Nanobody design against a secreted zinc-dependent protease from Flavobacteriaceae

A tyrosine on one of this protease's helices stands out at the binding site, with the starting nanobody's framework and CDR3 gathered around it. Every structure here is a computed model, and every gain or loss in binding is a prediction rather than a measurement.

Target: MNKIILLLFLVVSISSLSQETNYIDNDTVLSWDMTRKLKWVDFKGVKDTTNYSRHGAVTNYSLYLFPKKIYPKDYEKINVIPLMYKNTSWSVDESVGLLLHEQLHFDIAELYARKIRKCFEELKKGGENNIYTYIKIANELDFQCTEYQKLYDSETRHGQIGLRQLAWQRKIARELNELMNYSYKAKLKDIQN

Starting nanobody: QVQLQESGGGLVQPGGSLRLSCAASGDTSGIYLVGWYRQAPGHQRELVAVKSDDGDTEYTESVKGRFTISRDNARKMVYLQMNSLKPEDTAVYYCNALGRSTSGGRPRKAVYWGQGTQVTVSS

A model of the two together, with the target as the first chain:
Amino acid sequence: MNKIILLLFLVVSISSLSQETNYIDNDTVLSWDMTRKLKWVDFKGVKDTTNYSRHGAVTNYSLYLFPKKIYPKDYEKINVIPLMYKNTSWSVDESVGLLLHEQLHFDIAELYARKIRKCFEELKKGGENNIYTYIKIANELDFQCTEYQKLYDSETRHGQIGLRQLAWQRKIARELNELMNYSYKAKLKDIQN
Amino acid sequence: QVQLQESGGGLVQPGGSLRLSCAASGDTSGIYLVGWYRQAPGHQRELVAVKSDDGDTEYTESVKGRFTISRDNARKMVYLQMNSLKPEDTAVYYCNALGRSTSGGRPRKAVYWGQGTQVTVSS
Repeated sequence: MNKIILLLFLVVSISSLSQETNYIDNDTVLSWDMTRKLKWVDFKGVKDTTNYSRHGAVTNYSLYLFPKKIYPKDYEKINVIPLMYKNTSWSVDESVGLLLHEQLHFDIAELYARKIRKCFEELKKGGENNIYTYIKIANELDFQCTEYQKLYDSETRHGQIGLRQLAWQRKIARELNELMNYSYKAKLKDIQN
Repeated sequence: QVQLQESGGGLVQPGGSLRLSCAASGDTSGIYLVGWYRQAPGHQRELVAVKSDDGDTEYTESVKGRFTISRDNARKMVYLQMNSLKPEDTAVYYCNALGRSTSGGRPRKAVYWGQGTQVTVSS
């Protein structure tokens, strides 16, 4: 009798723990978290050789603004997370070095998410209540992220230049730490509705 | 891409009425919020009215009961019926839309603005 009750409590406890993870990780998407690095199993997509003939892998991500529908009265709820899209991310070379290169693409996305969150906090402190000001700044920083990603790939030759790759890893780690107060714990509800 | 074009502005006497129209072109399938903003000289652009895709509306306090936003999705039109106009309603009126875009394979918020139409309420 007591052993059966204990097993039932253990099952409930396990289910509760799985619901409290600090990131989103499901069949289709992964949110950024310092405790969850990319794995090659996350790259489920089919290689696109027509547009990426020199790439060993592609990490397809977005700077996802949520809620999905943002209304003028709810301007304070707007926030951002990086999402990696598993079904459109792909690889042809599953080396550790290439995975570290792809991880830094995702880390750069988090860097820009933190820059956006900082701008949102500054706007809120300034009394800004127009949602289009928030969306405009987020889109501008998303564009800057895209340009920074291109610079990273250019300087490292898509991760093939080891000394440059290491220098970028140290730079991004420093920049992330400088913005650690703008970290956010992604929740599944952030991408629903 | 979405393009918005306003029409229906003009000169009107106090107490008069105008109906503003906004024609949308392009792929409007992702748009979930449409609205009207206005900007008087020396002022910031301010909200006038918004309408969501589920029918909810919001109006700035100074126009409640006088202005009505409506939407015709089949014709890709947004309207602002403006009644009991006052000199303080004088401004450039802008049509606006907010939606989701998947351009480049990444979902993002897409904001569209018209060029504006002048409304002048002479005293």

Numbering runs sequentially along each chain, with no antibody scheme. The tyrosine is target Tyr132, and Ile135 lies nearby. The site also includes strand residues Tyr61, Ser62, Tyr64, Leu65 and Tyr85, and a loop from Pro67 to Pro72 that carries two lysines. All swaps are in the binder, and each candidate is made from and compared with the incumbent, the best design so far.

1. G104T is predicted to be harmless, with no gain either. Neither glycine nor threonine at this CDR3 position keeps a lasting contact with the target, so the added side chain seems to have nothing to work with. The starting design remains the incumbent.

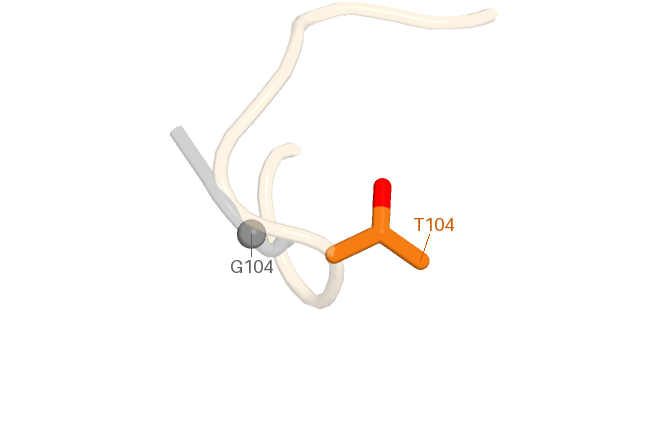
G104T is shown with the old residue in gray and the new in orange, and no target residue is near enough to appear in the blue used for the target. Only one of the repeated predictions is pictured each time, with dashes for its possible hydrogen bonds; some don't hold up in repeat predictions, and the text doesn't count them.

2. P107H leaves the ranking essentially unchanged. In CDR3, the proline rests against target Tyr64 and Tyr85, whereas histidine keeps only Tyr85. Binder Lys109 also loses touch with target Ile135. These losses apparently cost little, but the swap is not kept.

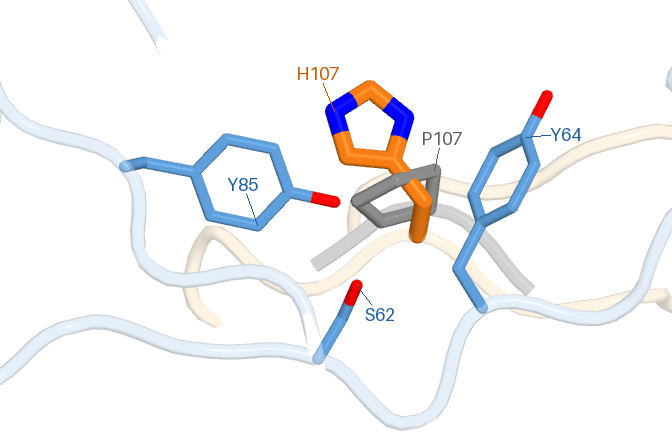
P107H is shown with target Ser62, Tyr64 and Tyr85.

3. Y32S is predicted to weaken binding greatly. The CDR1 tyrosine lies against target Lys69 and Tyr71 and hydrogen-bonds to the backbone of Ile70. With serine, the model cannot place the nanobody reliably, so there are no new contacts to interpret. Losing a large ring that fits along this loop is the likely cause, and the incumbent stays.

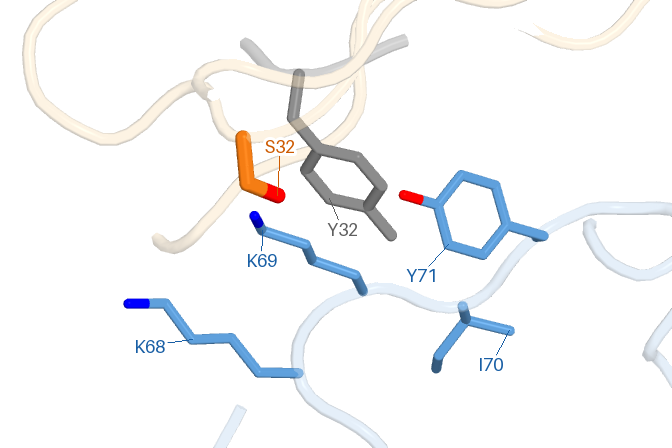
Y32S is shown with target Lys68, Lys69, Ile70 and Tyr71.

4. S103T, G104T and R106Q together rank worse. Binder positions 103 and 104 stay clear of the target before and after. Arg106, also in CDR3, lies along target Tyr61 and Ser62 and hydrogen-bonds to the Tyr61 backbone, while glutamine here only grazes Tyr61. That loss may outweigh a new contact between binder Leu47 and target Pro72, though no single swap can be blamed. The set is dropped.

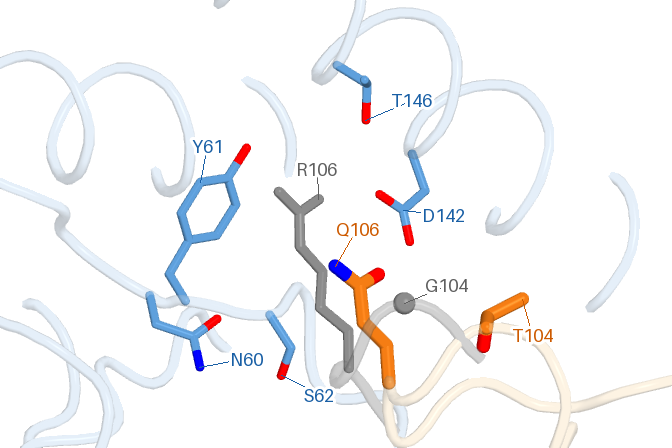
R106Q and G104T are shown with target Asn60, Tyr61, Ser62, Asp142 and Thr146.

5. G104T, R106Q and K109L together are predicted to strengthen binding. In CDR3, Lys109 hydrogen-bonds to the target backbone at Leu65, Pro67 and Lys68. Leucine gives up those bonds but keeps the nonpolar contacts with target Leu65 and Ile135. Binder Arg100 now reaches target Tyr64 and the Leu65 backbone, and its unfavorable charge pairing with Lys68 disappears. Binder Gln106 this time hydrogen-bonds to target Asn60 and the Tyr61 backbone and touches Tyr85, while Thr104 remains out of contact. K109L may free room for the arginine, but it is never tested alone, so the credit is shared. All three swaps enter the new incumbent.

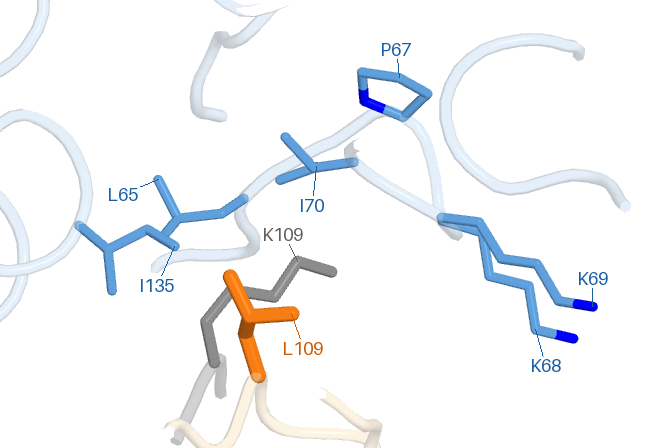
K109L is shown with target Leu65, Pro67, Lys68, Lys69, Ile70 and Ile135.

6. L33W is predicted to be harmful. Like the leucine, tryptophan at this CDR1 position sits against target Tyr71 and Pro72, and it adds a hydrogen bond to the Ile70 backbone. However, neighboring binder Tyr32 loses its contact with target Tyr71. The bulky double ring may crowd that neighbor, and Leu33 is retained.

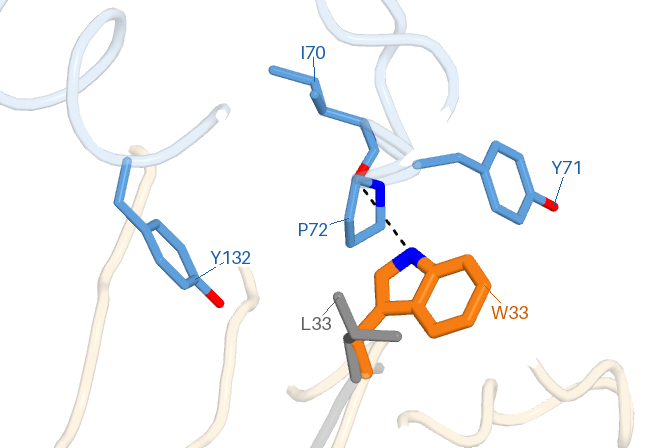
L33W is shown with target Ile70, Tyr71, Pro72 and Tyr132.

7. Y32S, now made in the updated incumbent, ranks far worse. The tyrosine spans target Lys69, Ile70 and Tyr71 and bonds to the Ile70 backbone, while serine holds on to none of them. A new salt bridge between binder Asp54 and target Lys69 is among the adjustments that fail to compensate. Serine has a hydroxyl too, but presumably lacks the reach and surface this loop calls for. Tyr32 stays.

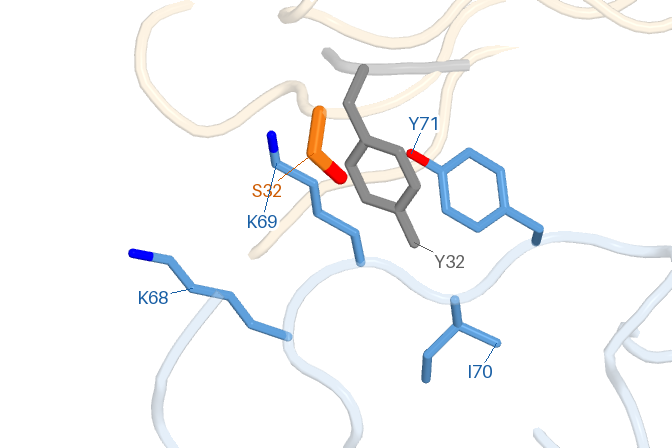
Y32S is shown beside target Lys68, Lys69, Ile70 and Tyr71.

8. S52L has no appreciable effect on predicted binding. The CDR2 serine only brushes target Tyr71, and leucine makes fuller contact with the ring. Binder Pro107 also settles against target Tyr85. The contacts do not explain why this brings no benefit, and the incumbent is unchanged.

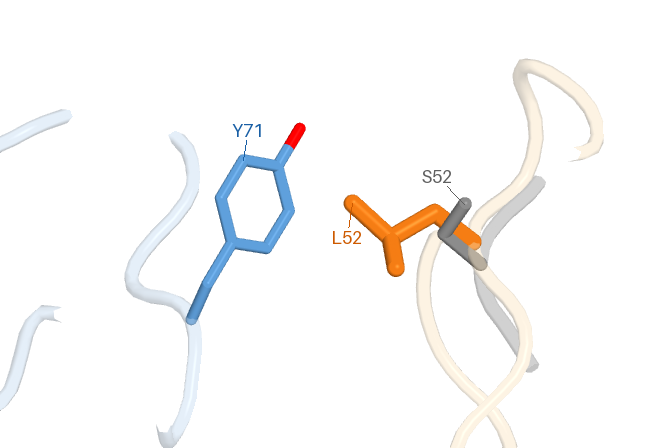
S52L is shown with target Tyr71.

9. R100I is predicted to weaken binding sharply. In the incumbent, this CDR3 arginine lies against target Tyr64 and Lys68 and hydrogen-bonds to the backbone of Leu65, Pro67 and Lys68. Isoleucine manages just a glancing contact with Lys68. Arginine's long side chain ends in hydrogen-bond donors well suited to backbone carbonyls, and a shorter hydrocarbon cannot supply them. That probably explains the drop, and Arg100 is kept.

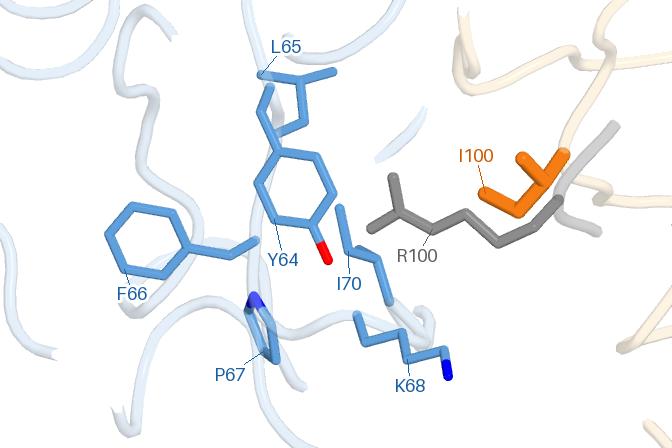
R100I is shown with target Tyr64, Leu65, Phe66, Pro67, Lys68 and Ile70.

10. E58D ranks level with the incumbent and is not adopted. The CDR2 glutamate forms a salt bridge with target Lys73, which aspartate, one carbon shorter, does not maintain. This charge pair seems to contribute little, as is common for salt bridges exposed to water.

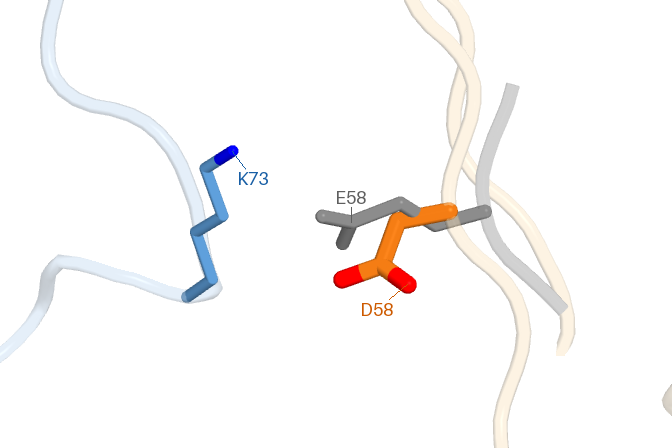
E58D is shown with target Lys73.

11. L33F is predicted to be neutral. Phenylalanine preserves the leucine's contacts with target Tyr71 and Pro72, and binder Leu98 also reaches Pro72. Binder Tyr32 keeps its contacts, in contrast to the tryptophan candidate, which suggests room for a single ring at position 33 but no reward for it. Leucine stays.

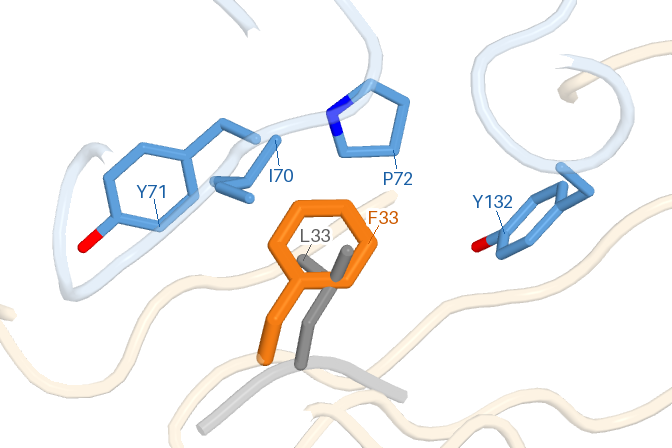
L33F is shown with target Ile70, Tyr71, Pro72 and Tyr132.

12. P107D is predicted to be helpful. The incumbent's proline only skims target Tyr64 and Tyr85, whereas aspartate rests against Tyr64 and makes a hydrogen bond from its own backbone to Tyr85. Binder Gln106 gains contact with target Asn60, though binder Leu98 slips off Tyr132. This stretch of CDR3 may now sit better along the strands. No salt bridge appears, so the role of the charge is unclear. This design becomes the incumbent.

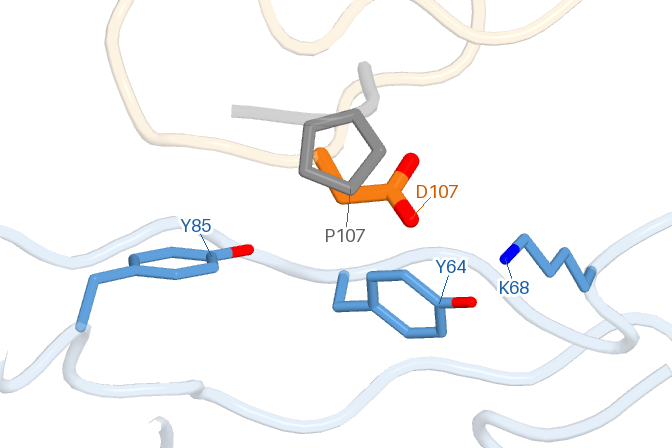
P107D is shown with target Tyr64, Lys68 and Tyr85.

13. R100S, Q106R and D107H in combination rank much worse. In the binder, Ser100 loses all the arginine's contacts, and His107 keeps target Tyr64 but lacks the bond to Tyr85. Arg106 gains a salt bridge with target Asp142 while giving up Asn60 and Tyr85. Given the result for R100I, losing Arg100 is a likely contributor, but the effects cannot be separated. None of these swaps is kept.

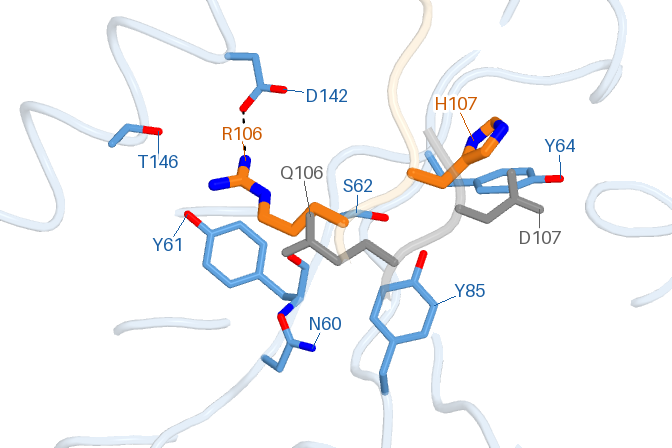
Q106R and D107H are shown with target Asn60, Tyr61, Ser62, Tyr64, Tyr85, Asp142 and Thr146.

14. D107S is predicted to weaken binding. Serine still touches target Tyr64, but the backbone hydrogen bond to Tyr85 disappears, and binder Gln106 sits less closely against target Asn60. Serine and histidine offer the same backbone groups as aspartate, yet neither forms that bond. Simply removing proline therefore seems insufficient, and aspartate may favor the necessary loop shape. Asp107 remains.

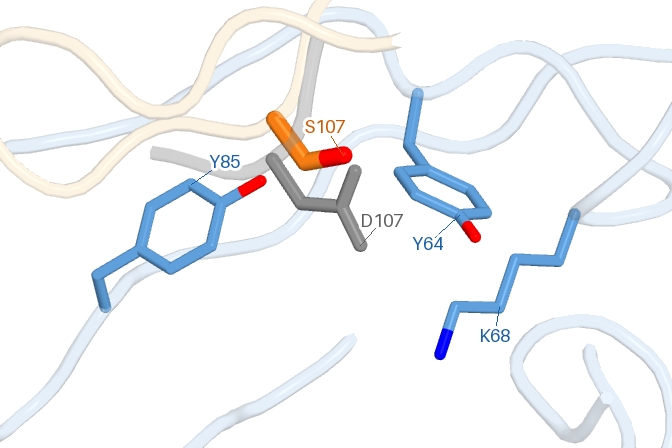
D107S is shown with target Tyr64, Lys68 and Tyr85.

15. V50I ranks better. The CDR2 valine hardly reaches target Pro72, and isoleucine, larger by one carbon, sits properly against it. Binder Tyr37 also gains a hydrogen bond to target Tyr132, and binder Leu98 returns to that ring, although Arg100 loses its bond to the target's Pro67 backbone. Filling a small nonpolar gap plausibly improves the seating of the whole face. Ile50 joins the incumbent.

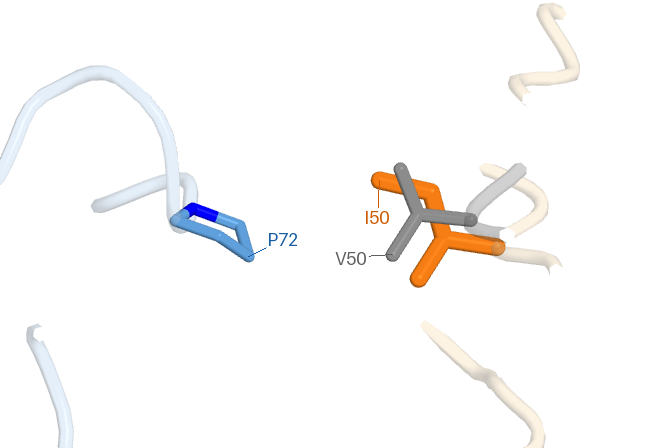
V50I is shown with target Pro72.

16. Y32H is predicted to be harmful. Histidine keeps the contacts with target Lys69 and Tyr71 and the hydrogen bond to the Ile70 backbone, but no longer nestles against Ile70. Farther away, binder Tyr37 loses its bond to target Tyr132, and Leu98 and Trp113 lose contact with it. The smaller ring seems only a partial substitute and may shift how the nanobody sits. Tyr32 is retained.

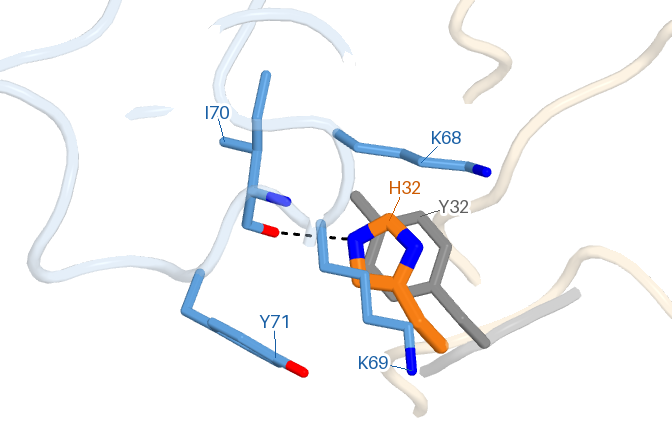
Y32H is shown with target Lys68, Lys69, Ile70 and Tyr71.

The best design overall comes from candidate 15 and carries V50I, G104T, R106Q, P107D and K109L. It ranks far better than the start, and its interface is modelled with confidence.

Final nanobody: QVQLQESGGGLVQPGGSLRLSCAASGDTSGIYLVGWYRQAPGHQRELVAIKSDDGDTEYTESVKGRFTISRDNARKMVYLQMNSLKPEDTAVYYCNALGRSTSTGQDRLAVYWGQGTQVTVSS

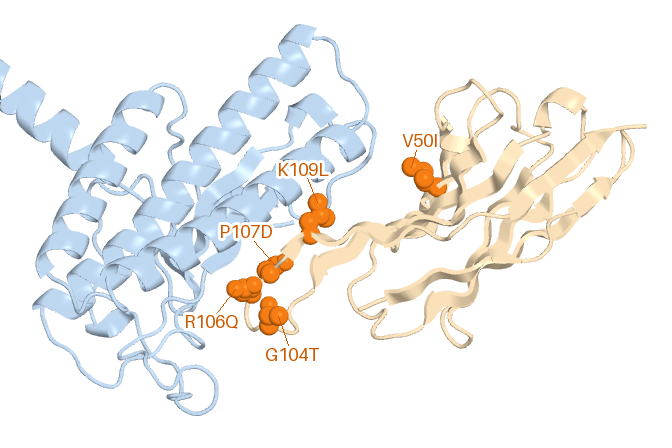
The whole final complex is shown with the target in pale blue, the binder in pale orange and the side chains that differ from the start as orange spheres.

For this target, the predictions most clearly favor two anchors. One is tyrosine at binder position 32, covering target Lys69 to Tyr71 and bonding to the loop's backbone. The other is arginine at binder position 100, reaching the target backbone at Leu65 and Lys68.

Around them, the predictions favor moderately sized nonpolar side chains facing target Tyr71 and Pro72: isoleucine at binder position 50, and leucine or phenylalanine at 33. Along the target's strands, they favor aspartate at binder position 107. Glutamine at 106 and leucine at 109, which meets target Leu65 and Ile135, are supported as part of a set with Thr104. Target Tyr132 is surrounded by binder Tyr37, Asn96, Leu98, Val111 and Trp113, though no swap tests those residues directly.

The predictions argue against shrinking binder residue 32 or 100, placing tryptophan at 33, or trading Asp107 for serine. They show little return from more bulk at binder position 52 or from the salt bridge to target Lys73.